The target is a YdhG-like domain-containing protein from Micrococcales, and the sequence used here may be just one domain of it. The site is a mostly helical surface, with a loop and some strand residues also taking part. The binder is a 126-residue nanobody.

Target sequence: MASTPVTTYVAGLAPPLREVAERLVEILDAGLEGRDGVMWHGHPVWMDGKTPVAGFKAYSAYVTLMLWQGQRIDDATGRLAGSGSAQMASTKIATVDDIGEATISGWLQAVDDLPAA

Starting nanobody: EVQLLESGGGLVQAGDSLRLSCAASGRNFFLKYMGWFRQAPGKEREFVAAIRGYNGSTYYADSVKGRFTISRDNAKNTVYLQMNSLKPEDTAIYYCAAQRSRRGAPYSLSSDYSYWGQGTQVTVSS

Predicted complex (target, then binder):
Amino acid sequence: MASTPVTTYVAGLAPPLREVAERLVEILDAGLEGRDGVMWHGHPVWMDGKTPVAGFKAYSAYVTLMLWQGQRIDDATGRLAGSGSAQMASTKIATVDDIGEATISGWLQAVDDLPAA
Amino acid sequence: EVQLLESGGGLVQAGDSLRLSCAASGRNFFLKYMGWFRQAPGKEREFVAAIRGYNGSTYYADSVKGRFTISRDNAKNTVYLQMNSLKPEDTAIYYCAAQRSRRGAPYSLSSDYSYWGQGTQVTVSS
């Protein structure tokens, strides 16, 4: 679940990005039960032990949601784009209305179903 | 808070069919499994069927496999249990239940389900 440093990071954001980040914390806490949300490399990341699972980083115009295994799942919406490492995918979210709670929850569940790499 | 409401129970004869419904309300985006358990008088609550929300995978207890079908209408946030070829031993209170998104939690253990309906009675006479 999200740690105090994560909630402090989120509280420091300007609208509309603060509201986006607040909603993402809710979604990630619910979808990654048993995984802790911590500050990692300057932004929130939900960790399974030492392994990052999902996280987000606020930029000036959007929040980027990141899935470390995001290229390994089927994304029917097409919203996930490859980024960073060979298995990572991300999507940019500018407003709360751009958030698909069911879609993101489905991605997290698909990641949890992946076999160990 | 998630609320679950069952419907469709009743009294039927052996060999008949019934369709149970379970409507979910409230914020439910985080649910991993939705499913059905049943409890006959004097017995432990037992697993009947479950569906995995994000991909539609279905799971059944051996005692109902081939006779019962679980399905989901995502637009209505409703799960159905089609019960065919009913037998007197299917008589029980049927409970709708939902499991939070928790890694490693199995679909068949009632202790892993956080949300429960009030139950609907199914009675199958000879």

Numbering runs sequentially along each chain, not by an antibody scheme. The target's site includes helical residues from Arg23 to Gly31 and from Glu101 to Asp113, Glu33 in a loop, and Arg35 and Asp48 on strands. All three nanobody binding loops, CDR1, CDR2 and CDR3, reach it. The structures and outcomes here are computed rather than measured, so real binding may differ.

## Step 1: Y54A+R103P

What follows from Y54A+R103P, in CDR2 and CDR3? The variant ranks far worse than the starting design, which remains the baseline.

Binder Tyr54 lies against the target's Gly106, Gln109, Ala110 and Asp113, hydrogen bonding to the last, while binder Arg103 forms a salt bridge with target Asp48. Alanine removes the ring, and proline removes the charge and constrains the backbone. The variant cannot be placed reliably, and either edit could be responsible.

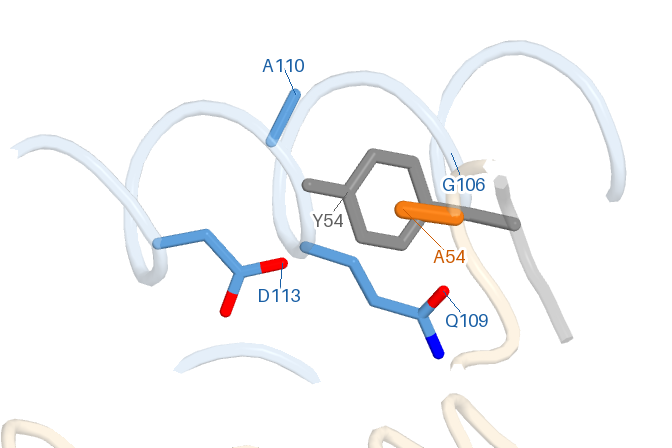
Y54A is shown with the old side chain in gray, the new one in orange, and target Gly106, Gln109, Ala110 and Asp113 in blue. Throughout, dashed lines are the polar contacts of just the one model drawn; the text goes by what most predictions agree on, which may be fewer bonds.

## Step 2: R100Y

How does R100Y fare in CDR3? It scores below the baseline and is dropped.

The binder's Arg100 pairs with Glu33 in the target's loop, whereas the tyrosine variant has no dependable predicted position. A neutral ring cannot replace a salt bridge, which plausibly explains the decline.

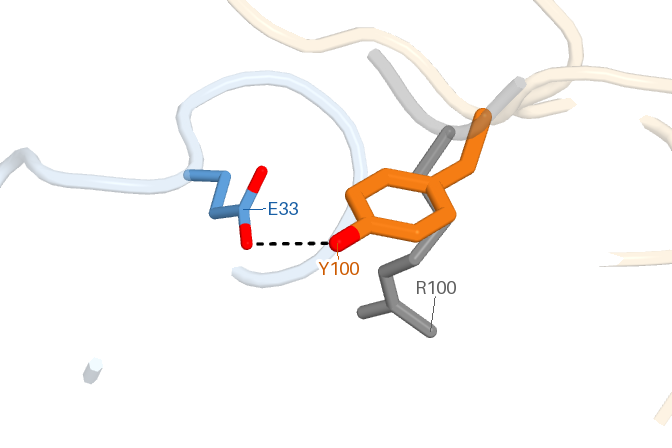
R100Y appears with target Glu33.

## Step 3: R103K

What does exchanging one positive residue for another, R103K, do in CDR3? It gives a better predicted binder, which becomes the baseline.

Lysine keeps the salt bridge to target Asp48 and the contact with target Asp112, but unlike the arginine it does not sit close to the target's positive Arg35 in this structure. Binder Tyr54 also gains a backbone hydrogen bond to target Gln109. The more compact charged group may reach the acid with less repulsion.

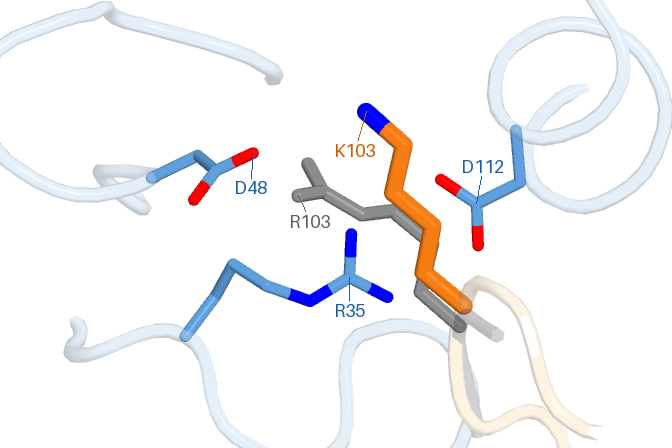
R103K is drawn with target Arg35, Asp48 and Asp112.

## Step 4: R27W+G53L

How do the hydrophobic edits R27W+G53L, in CDR1 and CDR2, compare? Together they are expected to reduce affinity, so neither is kept.

Binder Arg27 forms salt bridges with target Glu26 and Glu101, despite the like charge of target Arg23 nearby, and binder Gly53 grazes target Gln109. Neither replacement holds a lasting contact. CDR1 also rearranges, with its Phe29 leaving target Ile27 and Ala30 for Ala102. Lost charge pairing is a likely cost, though the edits are not separated.

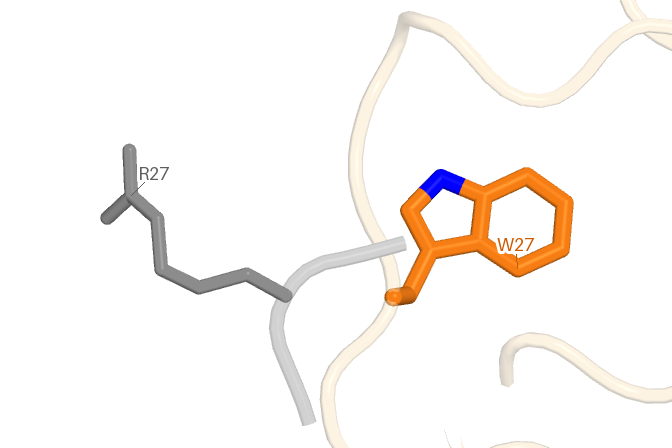
R27W is shown with the old binder laid onto the new pose and no target residue near enough to draw.

## Step 5: G104K

What comes of adding a charge to CDR3 with G104K? The design ranks worse, and the baseline stands.

Neither glycine nor lysine here touches the target consistently, so the contacts do not explain the result. The loop may rely on backbone shapes that glycine adopts easily.

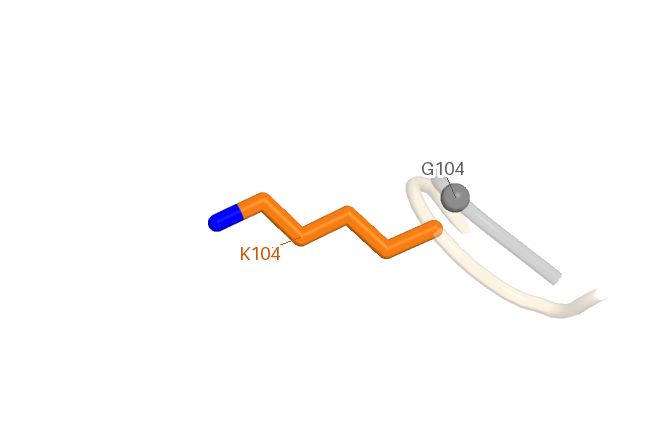
G104K is shown with no target residue close enough to include.

## Step 6: K32L+Y54L

Where does K32L+Y54L, placing leucines in CDR1 and CDR2, leave the design? It scores far below the baseline and is set aside.

Binder Lys32 only brushes target Gln109, but binder Tyr54 covers the target's helix from Gly106 to Asp113. Leucine offers neither a flat ring nor a hydroxyl for target Asp113, and the variant's placement is uncertain. Losing tyrosine is the likelier cause, though unproven.

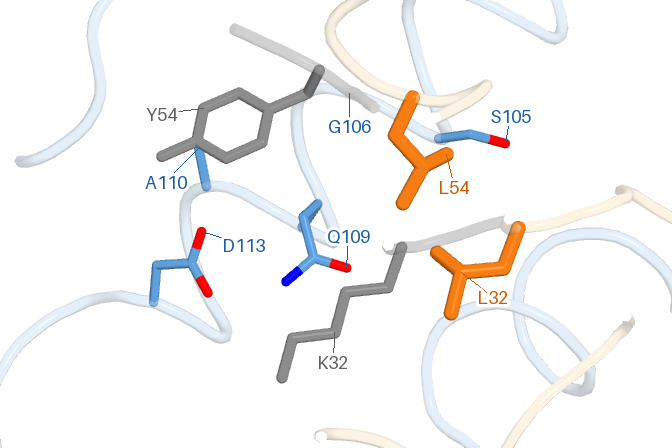
K32L+Y54L appears with target Ser105, Gly106, Gln109, Ala110 and Asp113.

## Step 7: L31V

What is the effect of L31V in CDR1? The result is a far poorer predicted binder, so leucine stays.

The backbone hydrogen bond from this position to target Gln109 survives. However, binder Arg27 loses its salt bridge to target Glu101, and binder Phe30 loses contact with target Ala30. Valine branches right beside the backbone and may thereby disturb the loop's shape.

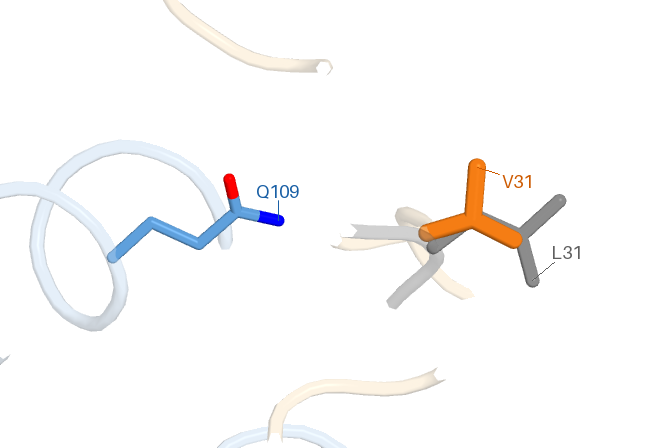
L31V is drawn with target Gln109.

## Step 8: G53N+K103N

How does G53N+K103N, with asparagines in CDR2 and CDR3, rank? It ranks far worse, leaving the baseline unchanged.

Neutral asparagine cannot reproduce the salt bridge between binder Lys103 and target Asp48. At binder position 53 it adds bulk where glycine just skims target Gln109. Either could matter, and there is no trustworthy pose to settle it.

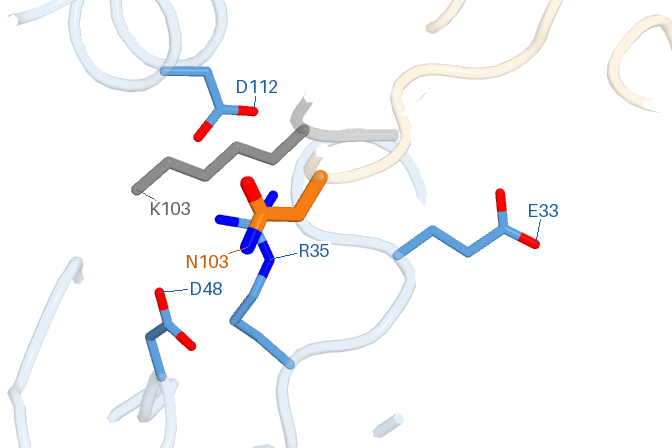
K103N is shown with target Glu33, Arg35, Asp48 and Asp112.

## Step 9: R100K+S114D

What happens with R100K+S114D, both in CDR3? Predicted affinity is reduced, and the pair is discarded.

Lysine retains the salt bridge to target Glu33 but loses arginine's packing against it. Binder position 114 makes no persistent contact either way. Elsewhere, binder Ser101 gains a hydrogen bond to the backbone of target Gly31, while binder Tyr54 loses its backbone bond to target Gln109. Arginine's shape may count along with its charge, although the added aspartate could also be at fault.

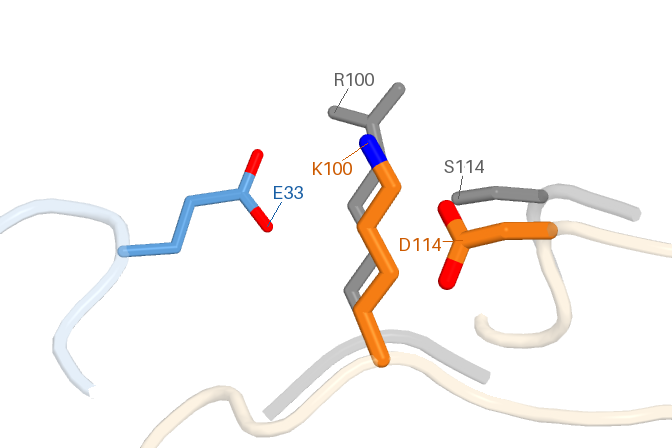
R100K+S114D appears with target Glu33.

## Step 10: F29H

How does a different ring in CDR1, F29H, perform? It scores below the baseline and is not adopted.

Binder Phe29 rests against target Ile27, Ala30 and Glu101, with a backbone hydrogen bond to Ser105. Histidine instead meets target Glu101 and Ala102, and the backbone bond moves to Gln109. A bulky, polar ring may be a poor match for the nonpolar patch it leaves.

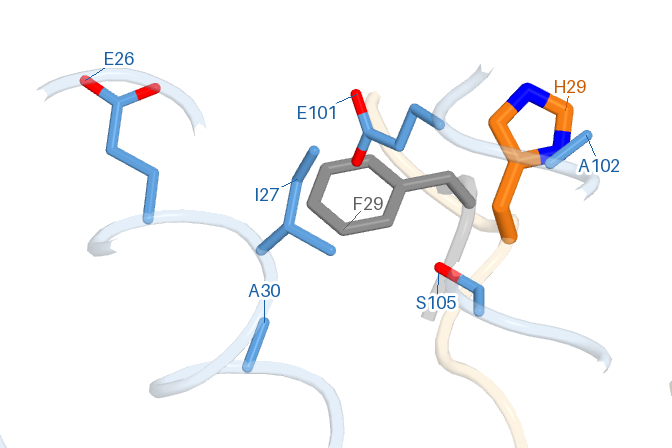
F29H is drawn with target Glu26, Ile27, Ala30, Glu101, Ala102 and Ser105.

## Step 11: F29A+Q99I

What does F29A+Q99I, in CDR1 and CDR3, bring? This variant ranks better, and both edits enter the baseline.

Binder Ala29 gives up the ring's packing and makes a backbone hydrogen bond to target Glu101. Binder Asn28 now hydrogen bonds to target Arg23 and touches target Ala30, and binder Phe30 trades target Ala30 for Ala102, though binder Arg27 loses its bridge to target Glu101. A small residue may let CDR1 settle more favorably. Binder position 99 has no regular contact before or after, but isoleucine could contribute indirectly.

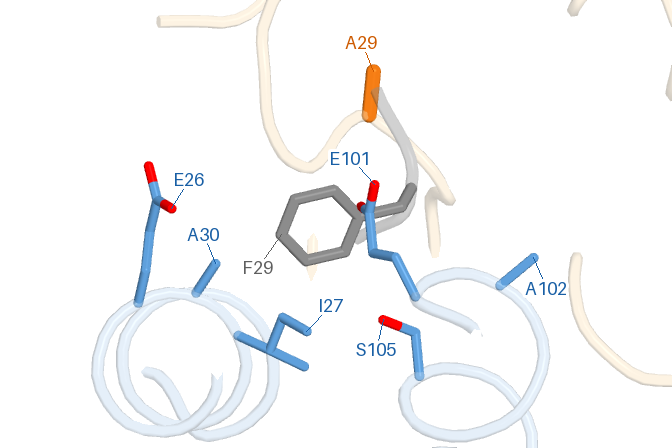
F29A is drawn with target Glu26, Ile27, Ala30, Glu101, Ala102 and Ser105.

## Step 12: G104K

How does the CDR3 edit G104K behave on this baseline? It is expected to reduce affinity greatly, and glycine is retained.

The glycine has no stable target contact to lose, yet with lysine the whole binding arrangement becomes uncertain. Contacts again offer no explanation, but a decline on both backgrounds suggests the loop tolerates the bulk or charge poorly.

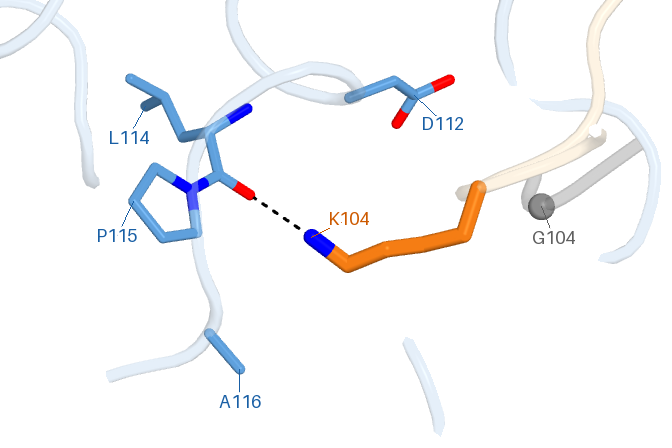
G104K appears with target Asp112, Leu114, Pro115 and Ala116.

## Step 13: F30E+R100T

What results from F30E+R100T, in CDR1 and CDR3? The design falls far below the baseline, which stays in place.

Binder Phe30 lies along target Ala102, Ser105 and Gln109, and binder Arg100 touches target Ala30 while pairing with Glu33. The edits replace an aromatic ring with a negative charge near an acidic surface and remove a salt bridge partner. No reliable pose emerges, and their individual shares are unknown.

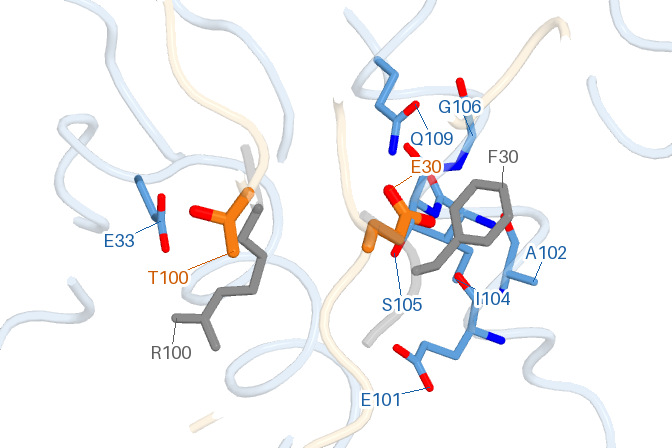
F30E+R100T is laid onto the earlier design's pose, with target Glu33, Glu101, Ala102, Ile104, Ser105, Gly106 and Gln109.

## Step 14: L31N+K103R

How does L31N+K103R, which alters CDR1 and restores a CDR3 arginine, turn out? It makes a much poorer predicted binder and is rejected.

Binder position 31 loses its backbone hydrogen bond to target Gln109, keeping only a glancing contact. Binder Arg103 still pairs with target Asp48, but approaches Arg35 and no longer rests on Asp112. Binder Ser101 also loses a backbone bond to target Glu33. Step 3 suggests that arginine accounts for some of the loss, and asparagine may add to it.

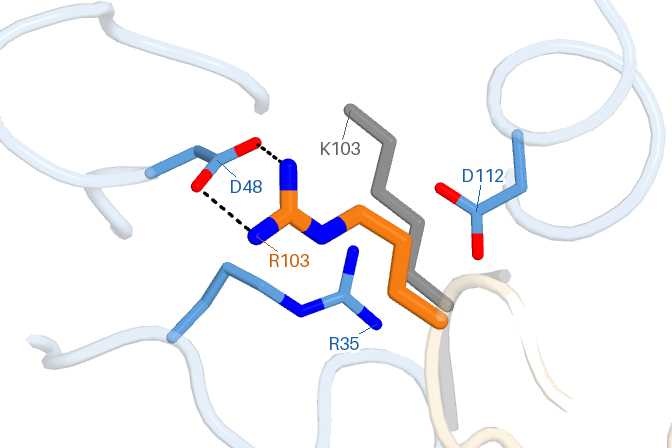
K103R is shown with target Arg35, Asp48 and Asp112.

## Step 15: N28D+Y115D

What do the aspartates of N28D+Y115D do in CDR1 and CDR3? The variant ranks far worse, so neither is carried forward.

Binder Asn28 hydrogen bonds to target Arg23 and, through the backbone, to Glu101, while binder Tyr115 lightly meets target Glu33. The new complex is too uncertain to read contacts from. Both edits put negative charge near target glutamates, making repulsion a reasonable guess.

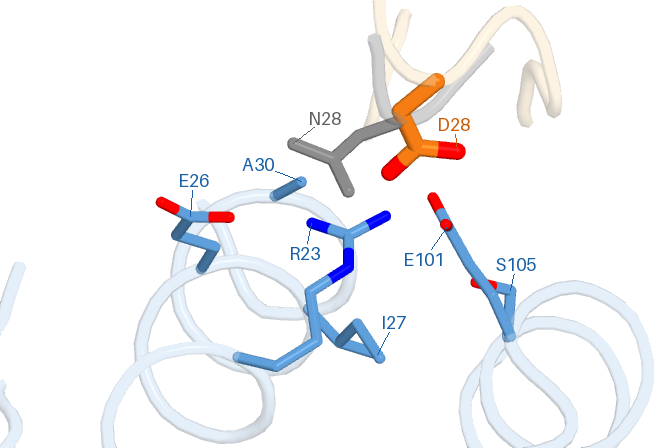
N28D appears with target Arg23, Glu26, Ile27, Ala30, Glu101 and Ser105.

## Step 16: L31A+S101A

How does L31A+S101A, with alanines in CDR1 and CDR3, compare? It scores above the baseline and replaces it.

Binder Ala31 keeps the backbone hydrogen bond to target Gln109. Binder Ala101 sits against target Gly31 and Glu33, without serine's hydrogen bonds to target Ala30, Glu33 and Arg35. Binder Arg100 loses its packing against target Glu33, and binder Lys103 comes close to target Arg35. These contacts do not readily explain the gain. Small side chains may help the loops fit, but neither edit can be credited alone.

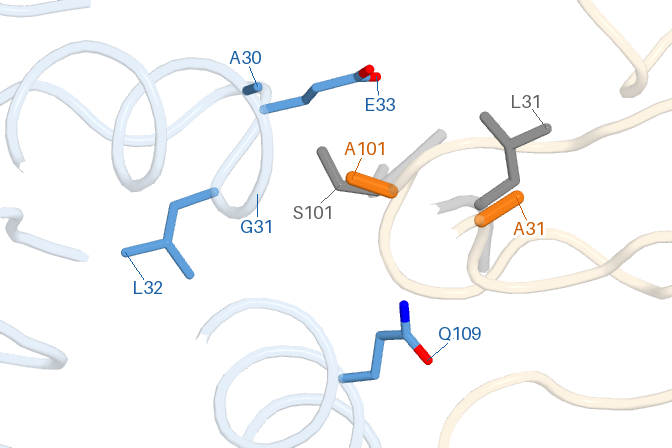
L31A+S101A is drawn with target Ala30, Gly31, Leu32, Glu33 and Gln109.

## Step 17: G53S+G104K

What follows when G53S+G104K replaces glycines in CDR2 and CDR3? The pair ranks worse, and the baseline holds.

Serine, like glycine, only grazes target Gln109, and the lysine finds no lasting partner, so the contacts reveal no cause. G104K is the natural suspect given its earlier results, leaving serine's own effect unknown.

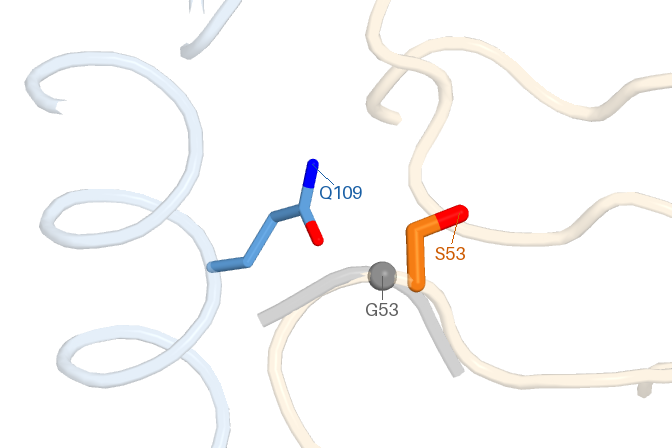
G53S is shown with target Gln109.

## What the predictions favor

The best design comes from step 16 and carries F29A+L31A+Q99I+S101A+R103K. It ranks far better than the start, and its interface is predicted with confidence.

Final nanobody: EVQLLESGGGLVQAGDSLRLSCAASGRNAFAKYMGWFRQAPGKEREFVAAIRGYNGSTYYADSVKGRFTISRDNAKNTVYLQMNSLKPEDTAIYYCAAIRARKGAPYSLSSDYSYWGQGTQVTVSS

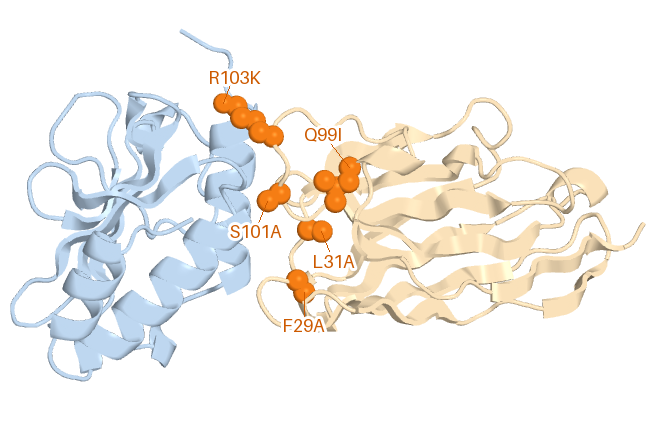
The whole final complex is shown with the target in pale blue, the binder in pale orange, and side chains that differ from the start as orange spheres.

The predictions favor aromatic side chains at binder positions 30 and 54, lying along the target helix around Gln109, with the binder's Tyr54 also hydrogen bonding to target Asp113. Around them, positive residues meet the target's acids: binder Arg27 pairs with Glu26, Arg52 with Asp113, Arg100 with Glu33 and Lys103 with Asp48. Single edits support arginine over tyrosine at 100 and lysine over arginine at 103, while the other preferences rest on modelled contacts and combined edits.

Between these anchors, the favored binder has alanines at 29, 31 and 101, a neutral Asn28 facing target Arg23, and CDR1 backbone hydrogen bonds to target Glu101 and Gln109. In the binder, the predictions argue against histidine at 29, valine at 31 and lysine at 104. More tentatively, because those edits come in pairs, they also discourage replacing Gly53, removing the aromatic anchors, or adding negative charge toward this largely acidic site.